Interviewer: The target is Klebsiella pneumoniae phosphopantetheine adenylyltransferase: MSTKAIYPGTFDPITNGHIDIVTRAASMFDKVVLAIAASPSKKPMFSLDERIALAEQATAHLVNVEVIGFSDLMANFARAQQANILIRGLRAVADFEYEMQLAHMNRHLMPTLESVFLMPCKEWSFISSSLVKEVARHQGDVSHFLPANVHQALLNKLK

The starting binder is a nanobody, numbered sequentially rather than by an antibody scheme: DVQLVESGGGLVQPGGSLRLSCAASGRTFSAYNFGWFRQAPGKEREFIGAISADGSYTYYALSEKGRFTISRDNSKNTLYLQMNSLRPEDTAVYYCAAEKRIDLLDDEGLIYWGQGTLVTVSS

The two are predicted to dock like this:
């Protein structure tokens, strides 16, 4: 039986921290879906189509990664994808109690879906899409934290 | 929720040193990543650097040749910015910022700002 993992998130935009996580997942599982939530209530800076295109370009080197947008409940999407692994990124050790409680709830709701927690390397442990956007909005150089195509797209959005 | 209060700003001569503090009130200081920013008169707010929640990693956006050091003391719920060899160009309002992770589906979070502390470097 092949293993299929889902790495869900808004990815507005995808960062090198996210790339590190999906790269680690791609080395561990037969297939990884980088699942981009539409998230209209969060009013993302990038449209769903833009986030998909940026993520596809940024992960093109990973042959077993597929980028798919979704607007349904994550549980319904995971079921439709026949995924058995849910990837969670863990930036800070202090999040662990929250992540354990969430994993217990997910196991109750979807007994066939196992949560796997991956940590980015230390260099990316403090970044988020929100922080990257805040730094860039204030004229900070964020090129170190982003794939080149994503950095260019972010600069164009902030014009 | 976290409330952030910067302190330690003031007037300093060029070449001097100053240590800014950011006191955090509320729960879970150790769960937050923190950053320092500054805003010079008439300019956009500029990122200085950030420190991870456990303090194990720091990043500096400004290449100040080691003039600025970020540290944190989780037992005192306090973030620090040590500034050495100050120059008139360092004159700005300095802000700390905290990111609380509130959406465990992705790593997006709310960003909390302090009110700022003024640093004036003049000769």
């Amino acid at each position: 039986m092949s293993t299929k993992a889902i790495y869900p998130g808004t990815f507005d935009p995808i960062t090198n921290g996210h790339i590190d996580i999906v790269t680690r997942a791609a080395s561990m599982f037969d297939k990884v879906v980088l699942a981009i939530a539409a998230s209209p209530s969060k009013k993302p800076m990038f449209s769903l189509d833009e986030r998909i295109a940026l993520a596809e370009q940024a992960t093109a080197h990973l042959v077993n990664v597929e980028v798919i947008g979704f607007s349904d409940l994550m549980a319904n999407f995971a079921r439709a994808q026949q995924a058995n692994i849910l990837i969670r990124g863990l930036r800070a050790v202090a999040d662990f109690e929250y992540e354990m409680q969430l994993a217990h709830m997910n196991r109750h709701l979807m007994p066939t879906l196992e949560s796997v927690f991956l940590m980015p390397c230390k260099e990316w442990s403090f970044i988020s899409s929100s922080l990257v956007k805040e730094v860039a909005r204030h004229q900070g150089d964020v090129s170190h934290f982003l794939p080149a195509n994503v950095h260019q797209a972010l600069l164009n959005k902030l014009k | 929720d976290v409330q952030l209060v910067e302190s330690g700003g003031g007037l300093v001569q060029p070449g001097g040193s100053l240590r800014l503090s950011c006191a955090a009130s509320g729960r879970t200081f150790s769960a937050y990543n923190f950053g320092w920013f500054r805003q010079a008169p008439g300019k956009e707010r500029e990122f200085i650097g950030a420190i991870s929640a456990d303090g194990s990693y720091t990043y500096y956006a400004l290449s100040e040749k080691g003039r600025f050091t970020i540290s944190r003391d989780n037992s005192k719920n306090t973030l620090y910015l040590q500034m050495n060899s100050l120059r008139p160009e360092d004159t700005a309002v300095y802000y700390c910022a905290a990111e609380k992770r509130i959406d465990l589906l992705d790593d997006e979070g709310l960003i909390y700002w302090g009110q700022g502390t003024l640093v004036t470097v003049s000769s």

Where do they meet?

Designer: The binder's CDR3 loop lies among target P8 to T10, H18, Y98, S128 to S130 and the basic K42, R88 and R91. CDR2 covers target F126, and the framework meets the target helix carrying V135 and H138. All structures and outcomes here are computed, and would take experiments to confirm.

Interviewer: What's the binding verdict on the candidate Y59->H + R101->E + D106->T + E108->L?

Designer: Binder Y59 touches target F126, R101 pairs with target D95 and E99, D106 engages target T10 and K42, and E108 hydrogen-bonds to target S130. The prediction is unfavorable: far weaker binding. No reliable pose emerges. Reversing a charge beside two target acids may contribute.

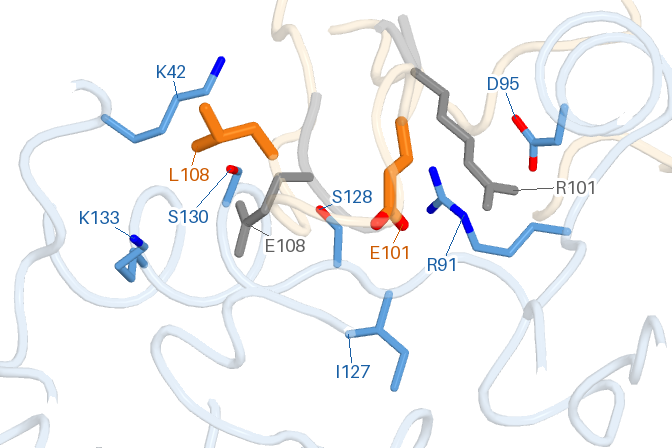
R101->E and E108->L, old side chains gray and new ones orange, with target residues including R91, D95 and S130 in blue. Dashes in these pictures mark polar contacts in a single prediction; some don't hold up in repeat predictions, and the text doesn't count them.

Interviewer: If we swap in S56->Y + Y59->K + E99->T + R101->L, does the binder hold on any differently?

Designer: Binder S56 has no steady contact, while binder E99 pairs with target R91 and bonds to target S128; Y59 and R101 sit as described. Yes, it is predicted to lose much of its hold. Its placement becomes uncertain, plausibly because two salt-bridging side chains disappear together.

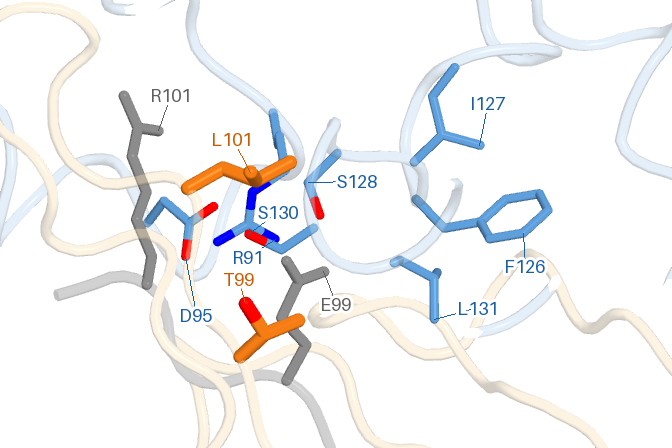
R101->L and E99->T, with target R91, D95 and S128.

Interviewer: Should I worry about L104->E + E108->L, or not?

Designer: Binder L104 rests against target Y98 and L102, and E108 bonds to target S130. No, predicted binding is about unchanged. The new glutamate keeps that packing, and the new leucine lies against target S129 and S130, so both positions seem tolerant.

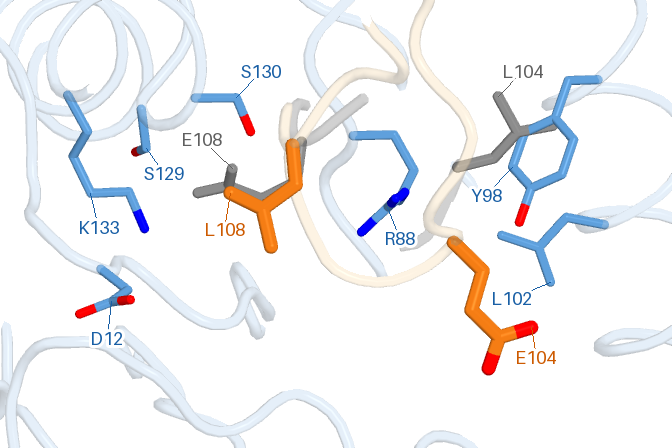
L104->E and E108->L, with target Y98, L102 and S130.

Interviewer: Tell me whether Y57->E + D103->Q + L105->W + D106->W leaves binding better or worse.

Designer: Binder Y57 touches target F126, L105 touches target P8, and both aspartates pair with target K42. Worse, by prediction, with no dependable pose. Two tryptophans may crowd the site just as that lysine loses its partners.

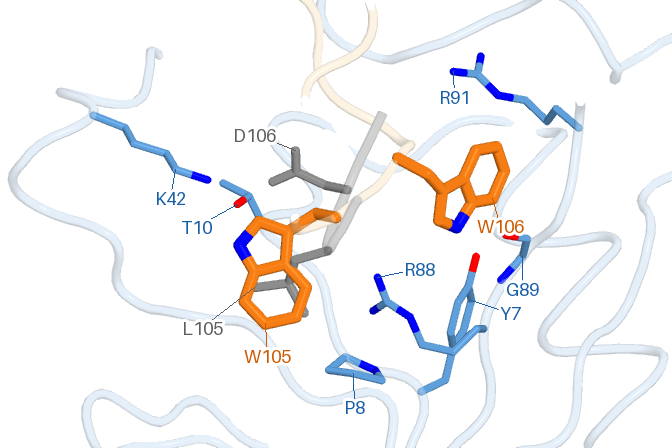
D106->W and L105->W, with target P8, T10 and K42, the old binder overlaid on the new pose.

Interviewer: With S56->M + L104->Y, is binding tightened or loosened?

Designer: Binder S56 is free, and L104 meets target Y98 and L102. Seemingly neither, as modelled. The methionine only grazes target K122, and the tyrosine packs against target Y98 and E99, so extra bulk appears to buy little.

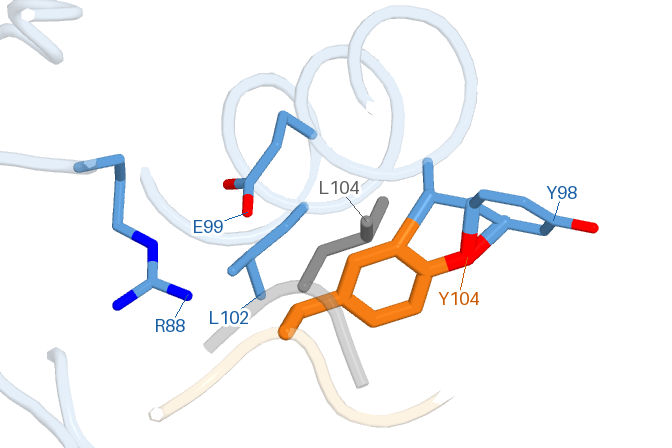
L104->Y, with target R88, Y98, E99 and L102.

Interviewer: What's the verdict on E99->T + L105->F?

Designer: Binder E99 links to target R91 and S128, and L105 sits on target P8. Unfavorable: far weaker predicted binding, and no trustworthy pose. The lost acid, the larger ring or both could be responsible.

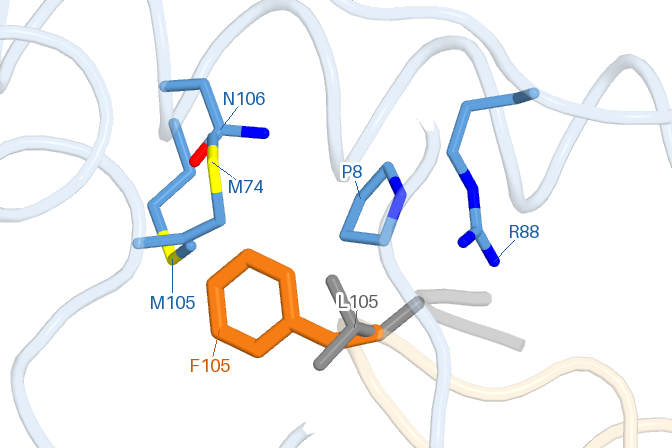
L105->F, with target P8, M74 and R88.

Interviewer: Does L104->G + E108->D change the binder's hold?

Designer: Besides its packing, binder L104 bonds through its backbone to target R88; E108 bonds to target S130. Yes, it is predicted to hold slightly better, and this becomes the working design. The glycine backbone bonds to target Y98, and the aspartate still reaches target S130. Glycine may let the loop settle more easily, but the two mutations aren't separated.

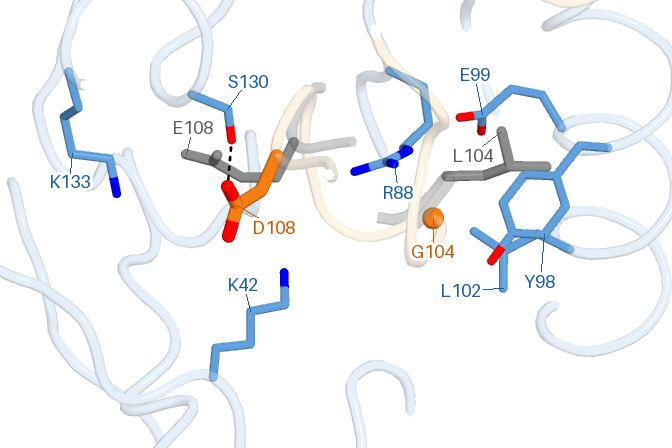
E108->D and L104->G, with target R88, Y98 and S130.

Interviewer: Is there any cause for concern with Y57->R + D103->P?

Designer: Binder Y57 lies on target F126, and D103 pairs with target K42. No, computed binding stays about level, so the working design stands. The arginine meets target K122 and E123, and the proline meets target Y98. Gains and losses may cancel.

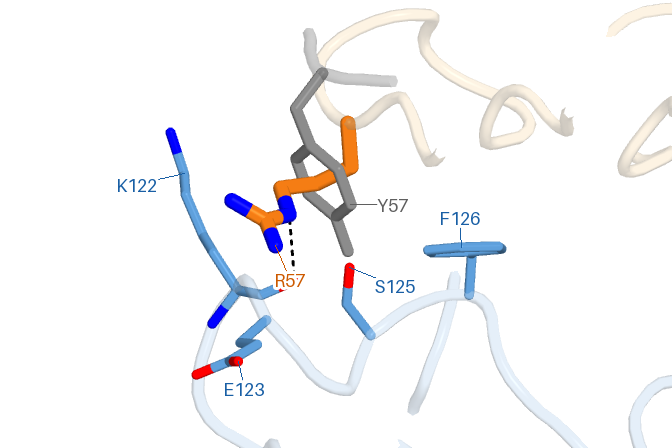
Y57->R, with target K122, E123 and F126, the old binder overlaid on the new pose.

Interviewer: Is A31->V + S52->Y better or worse than the working design?

Designer: Binder A31 brushes target A94, and S52 contacts target F126. Neither; predicted binding looks about equal. The valine packs against target A94, while the tyrosine bonds to the backbone of target R91 and A92. The contacts don't explain why no gain follows.

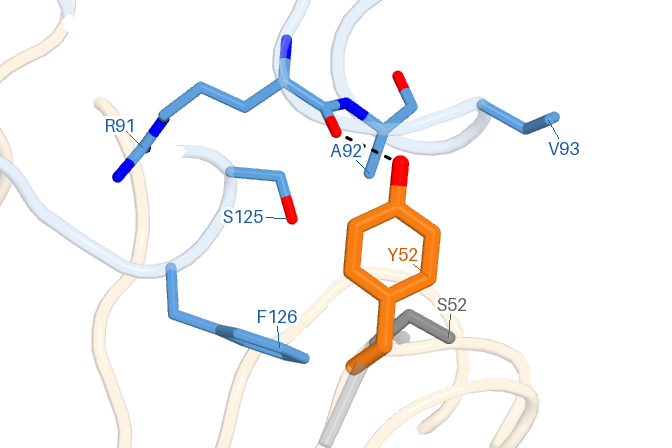
S52->Y, with target R91, A92, S125 and F126.

Interviewer: Does A50->Y + A53->L + E99->S + D106->K tighten or loosen binding?

Designer: Binder A50 touches target F126, A53 grazes target A92, E99 bonds to target S128, and D106 holds target T10 and K42. Greatly loosened, by the look of the prediction, with no settled pose. A lysine near target K42 could be repelled, though any of the four mutations may contribute.

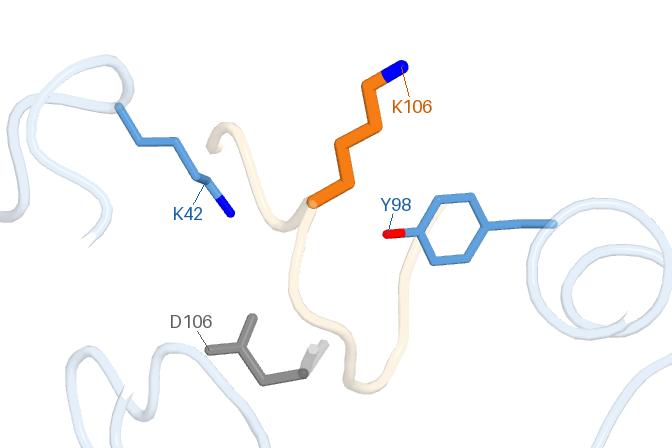
D106->K, with target K42 and Y98, the old binder overlaid on the new pose.

Interviewer: What's the binding verdict on Y59->K + L105->Q?

Designer: Binder Y59 now contacts target E123, H144 and F145, and the L105 backbone bonds to target R88. Indifferent: no real predicted change. The lysine pairs with target E123, and the glutamine bonds to target P8, I87 and R88. However, the pose shifts and binder D107 loses its bond to target H18, perhaps offsetting those gains.

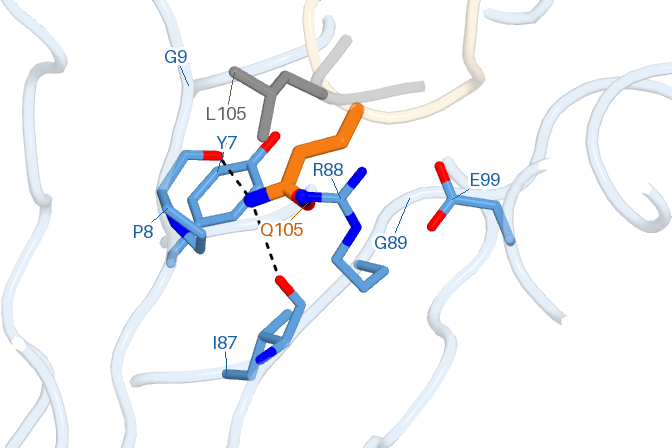
L105->Q, with target P8, I87 and R88, the old binder overlaid on the new pose.

Interviewer: If we swap in D103->P + D107->M, is the hold any different?

Designer: Binder D103 pairs with target K42, and D107 contacts target H18 and S128. Yes, it is expected to hold better, making this the working design. The proline rests on target Y98, and the methionine nestles among target G17, H18, R91 and P120. That partly nonpolar pocket probably suits a flexible hydrophobic chain better than an acid. Proline brings no gain in the earlier candidate, which points toward methionine without isolating it.

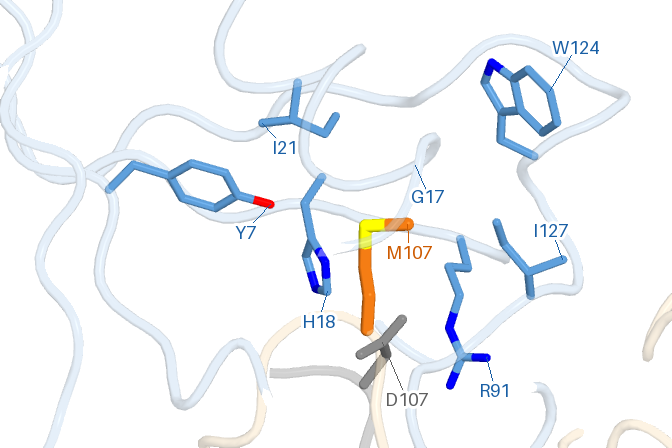
D107->M, with target G17, H18, I21 and R91.

Interviewer: Should I have any concern about N33->A + A53->G + E99->D + I102->K?

Designer: Binder N33 bonds to the backbone of target F126, and E99 engages target R91 and S128; A53 and I102 lack steady partners. No, binding is predicted to improve, and all four carry forward. The aspartate keeps both links, the lysine skims target Y98, and the alanine and glycine make no lasting contact. These contacts leave the gain unexplained.

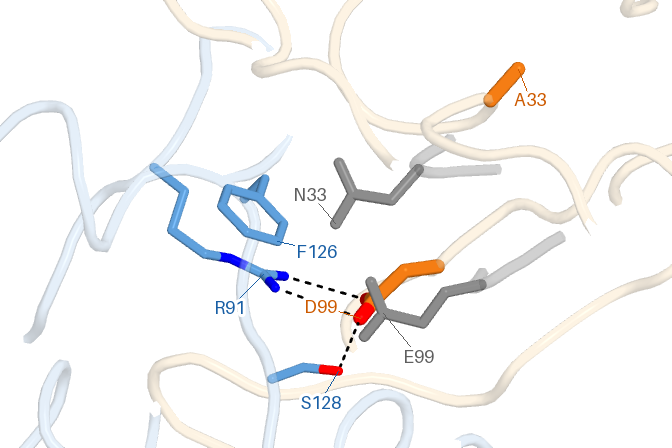
E99->D and N33->A, with target R91, F126 and S128.

Interviewer: Tell me whether K102->T + P103->A binds better or worse.

Designer: Binder K102 skims target Y98, while P103 packs against that ring and makes a backbone bond to target K42. Far worse, as computed. Both replacements still touch the ring, but the backbone bond is gone. Proline's rigidity may help shape this loop, although losing the lysine could also matter.

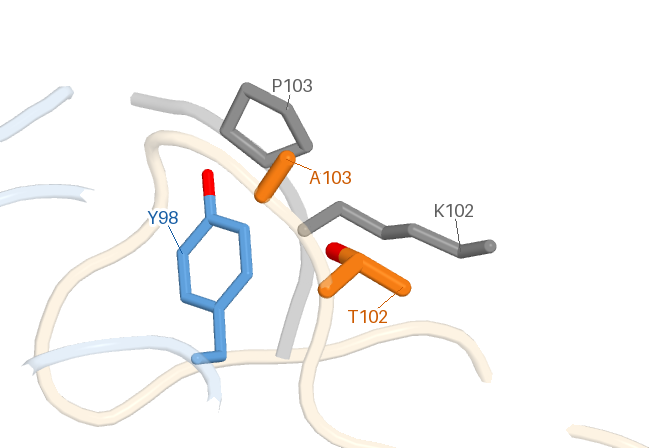
P103->A and K102->T, with target Y98.

Interviewer: With R101->Y + M107->D, is binding tightened or loosened?

Designer: Binder R101 pairs with target D95 and E99, and M107 fills the pocket by target H18, I21 and P120. Greatly loosened, the prediction suggests. In a shifted pose, the tyrosine hydrogen-bonds to target R88 and E99 but cannot form salt bridges, and the aspartate reaches only target H18. Lost charge pairing and lost packing are both plausible causes.

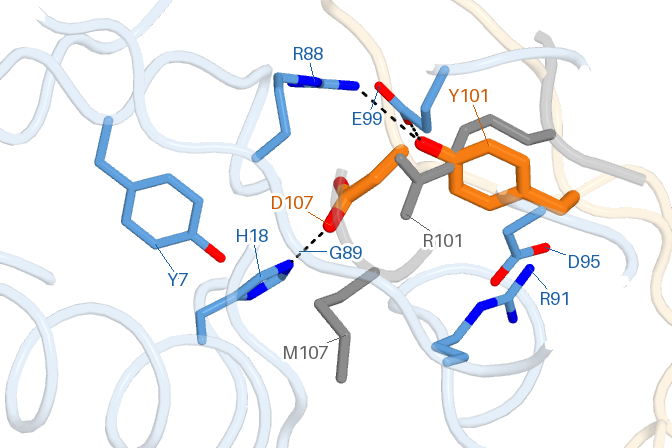
R101->Y and M107->D, with target H18, R88, D95 and E99.

Interviewer: What's the verdict on Y57->R + T58->I?

Designer: Binder Y57 spreads across target K122, E123 and F126, while T58 has no steady contact. Probably unfavorable: predicted binding seems weaker. The arginine retains only target F126, and the isoleucine finds no partner. The flat ring may fit better here, but arginine is tolerated in an earlier candidate, so context or the isoleucine could matter.

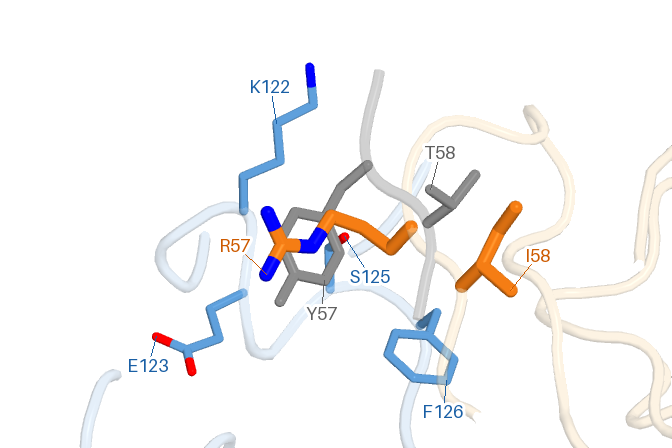
Y57->R and T58->I, with target K122, E123 and F126.

Interviewer: Which design comes out best overall?

Designer: The one carrying N33->A + A53->G + E99->D + I102->K + D103->P + L104->G + D107->M + E108->D. It has a confidently modelled interface and far better predicted binding than the start: DVQLVESGGGLVQPGGSLRLSCAASGRTFSAYAFGWFRQAPGKEREFIGAISGDGSYTYYALSEKGRFTISRDNSKNTLYLQMNSLRPEDTAVYYCAADKRKPGLDMDGLIYWGQGTLVTVSS

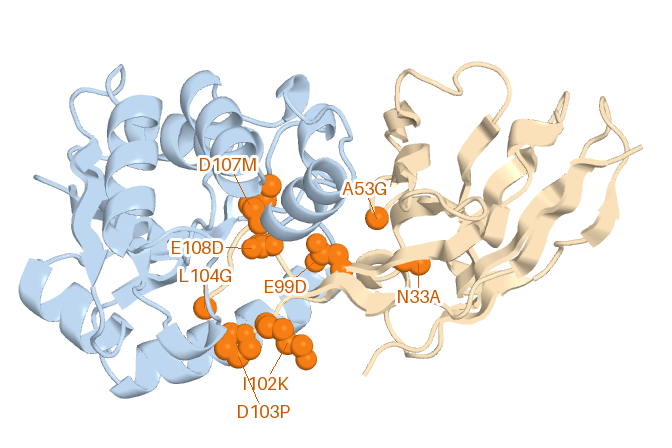
The final complex, target pale blue and binder pale orange, with side chains that differ from the start as orange spheres.

Interviewer: So what does this target want from a binder?

Designer: The predictions favor a CDR3 that matches the site's mixed charges. That means an acid at binder 99 for target R91 and S128, arginine at 101 for target D95 and E99, and aspartate at 106, which ends up paired with target R88. They also favor proline at 103 against target Y98, methionine at 107 in the pocket by target H18 and I21, and, more mildly, glycine at 104 with aspartate at 108. Around that loop, binder Y57 and Y59 cover target F126, while binder F37, F47 and W113 lie along the helix at target E134 and V135.

The predictions argue against removing the charges at binder 99, 101 or 106: every candidate that does so fares worse, though always alongside other mutations. They give little reason to add bulk at 52, 56 or 104, where new contacts bring no expected gain.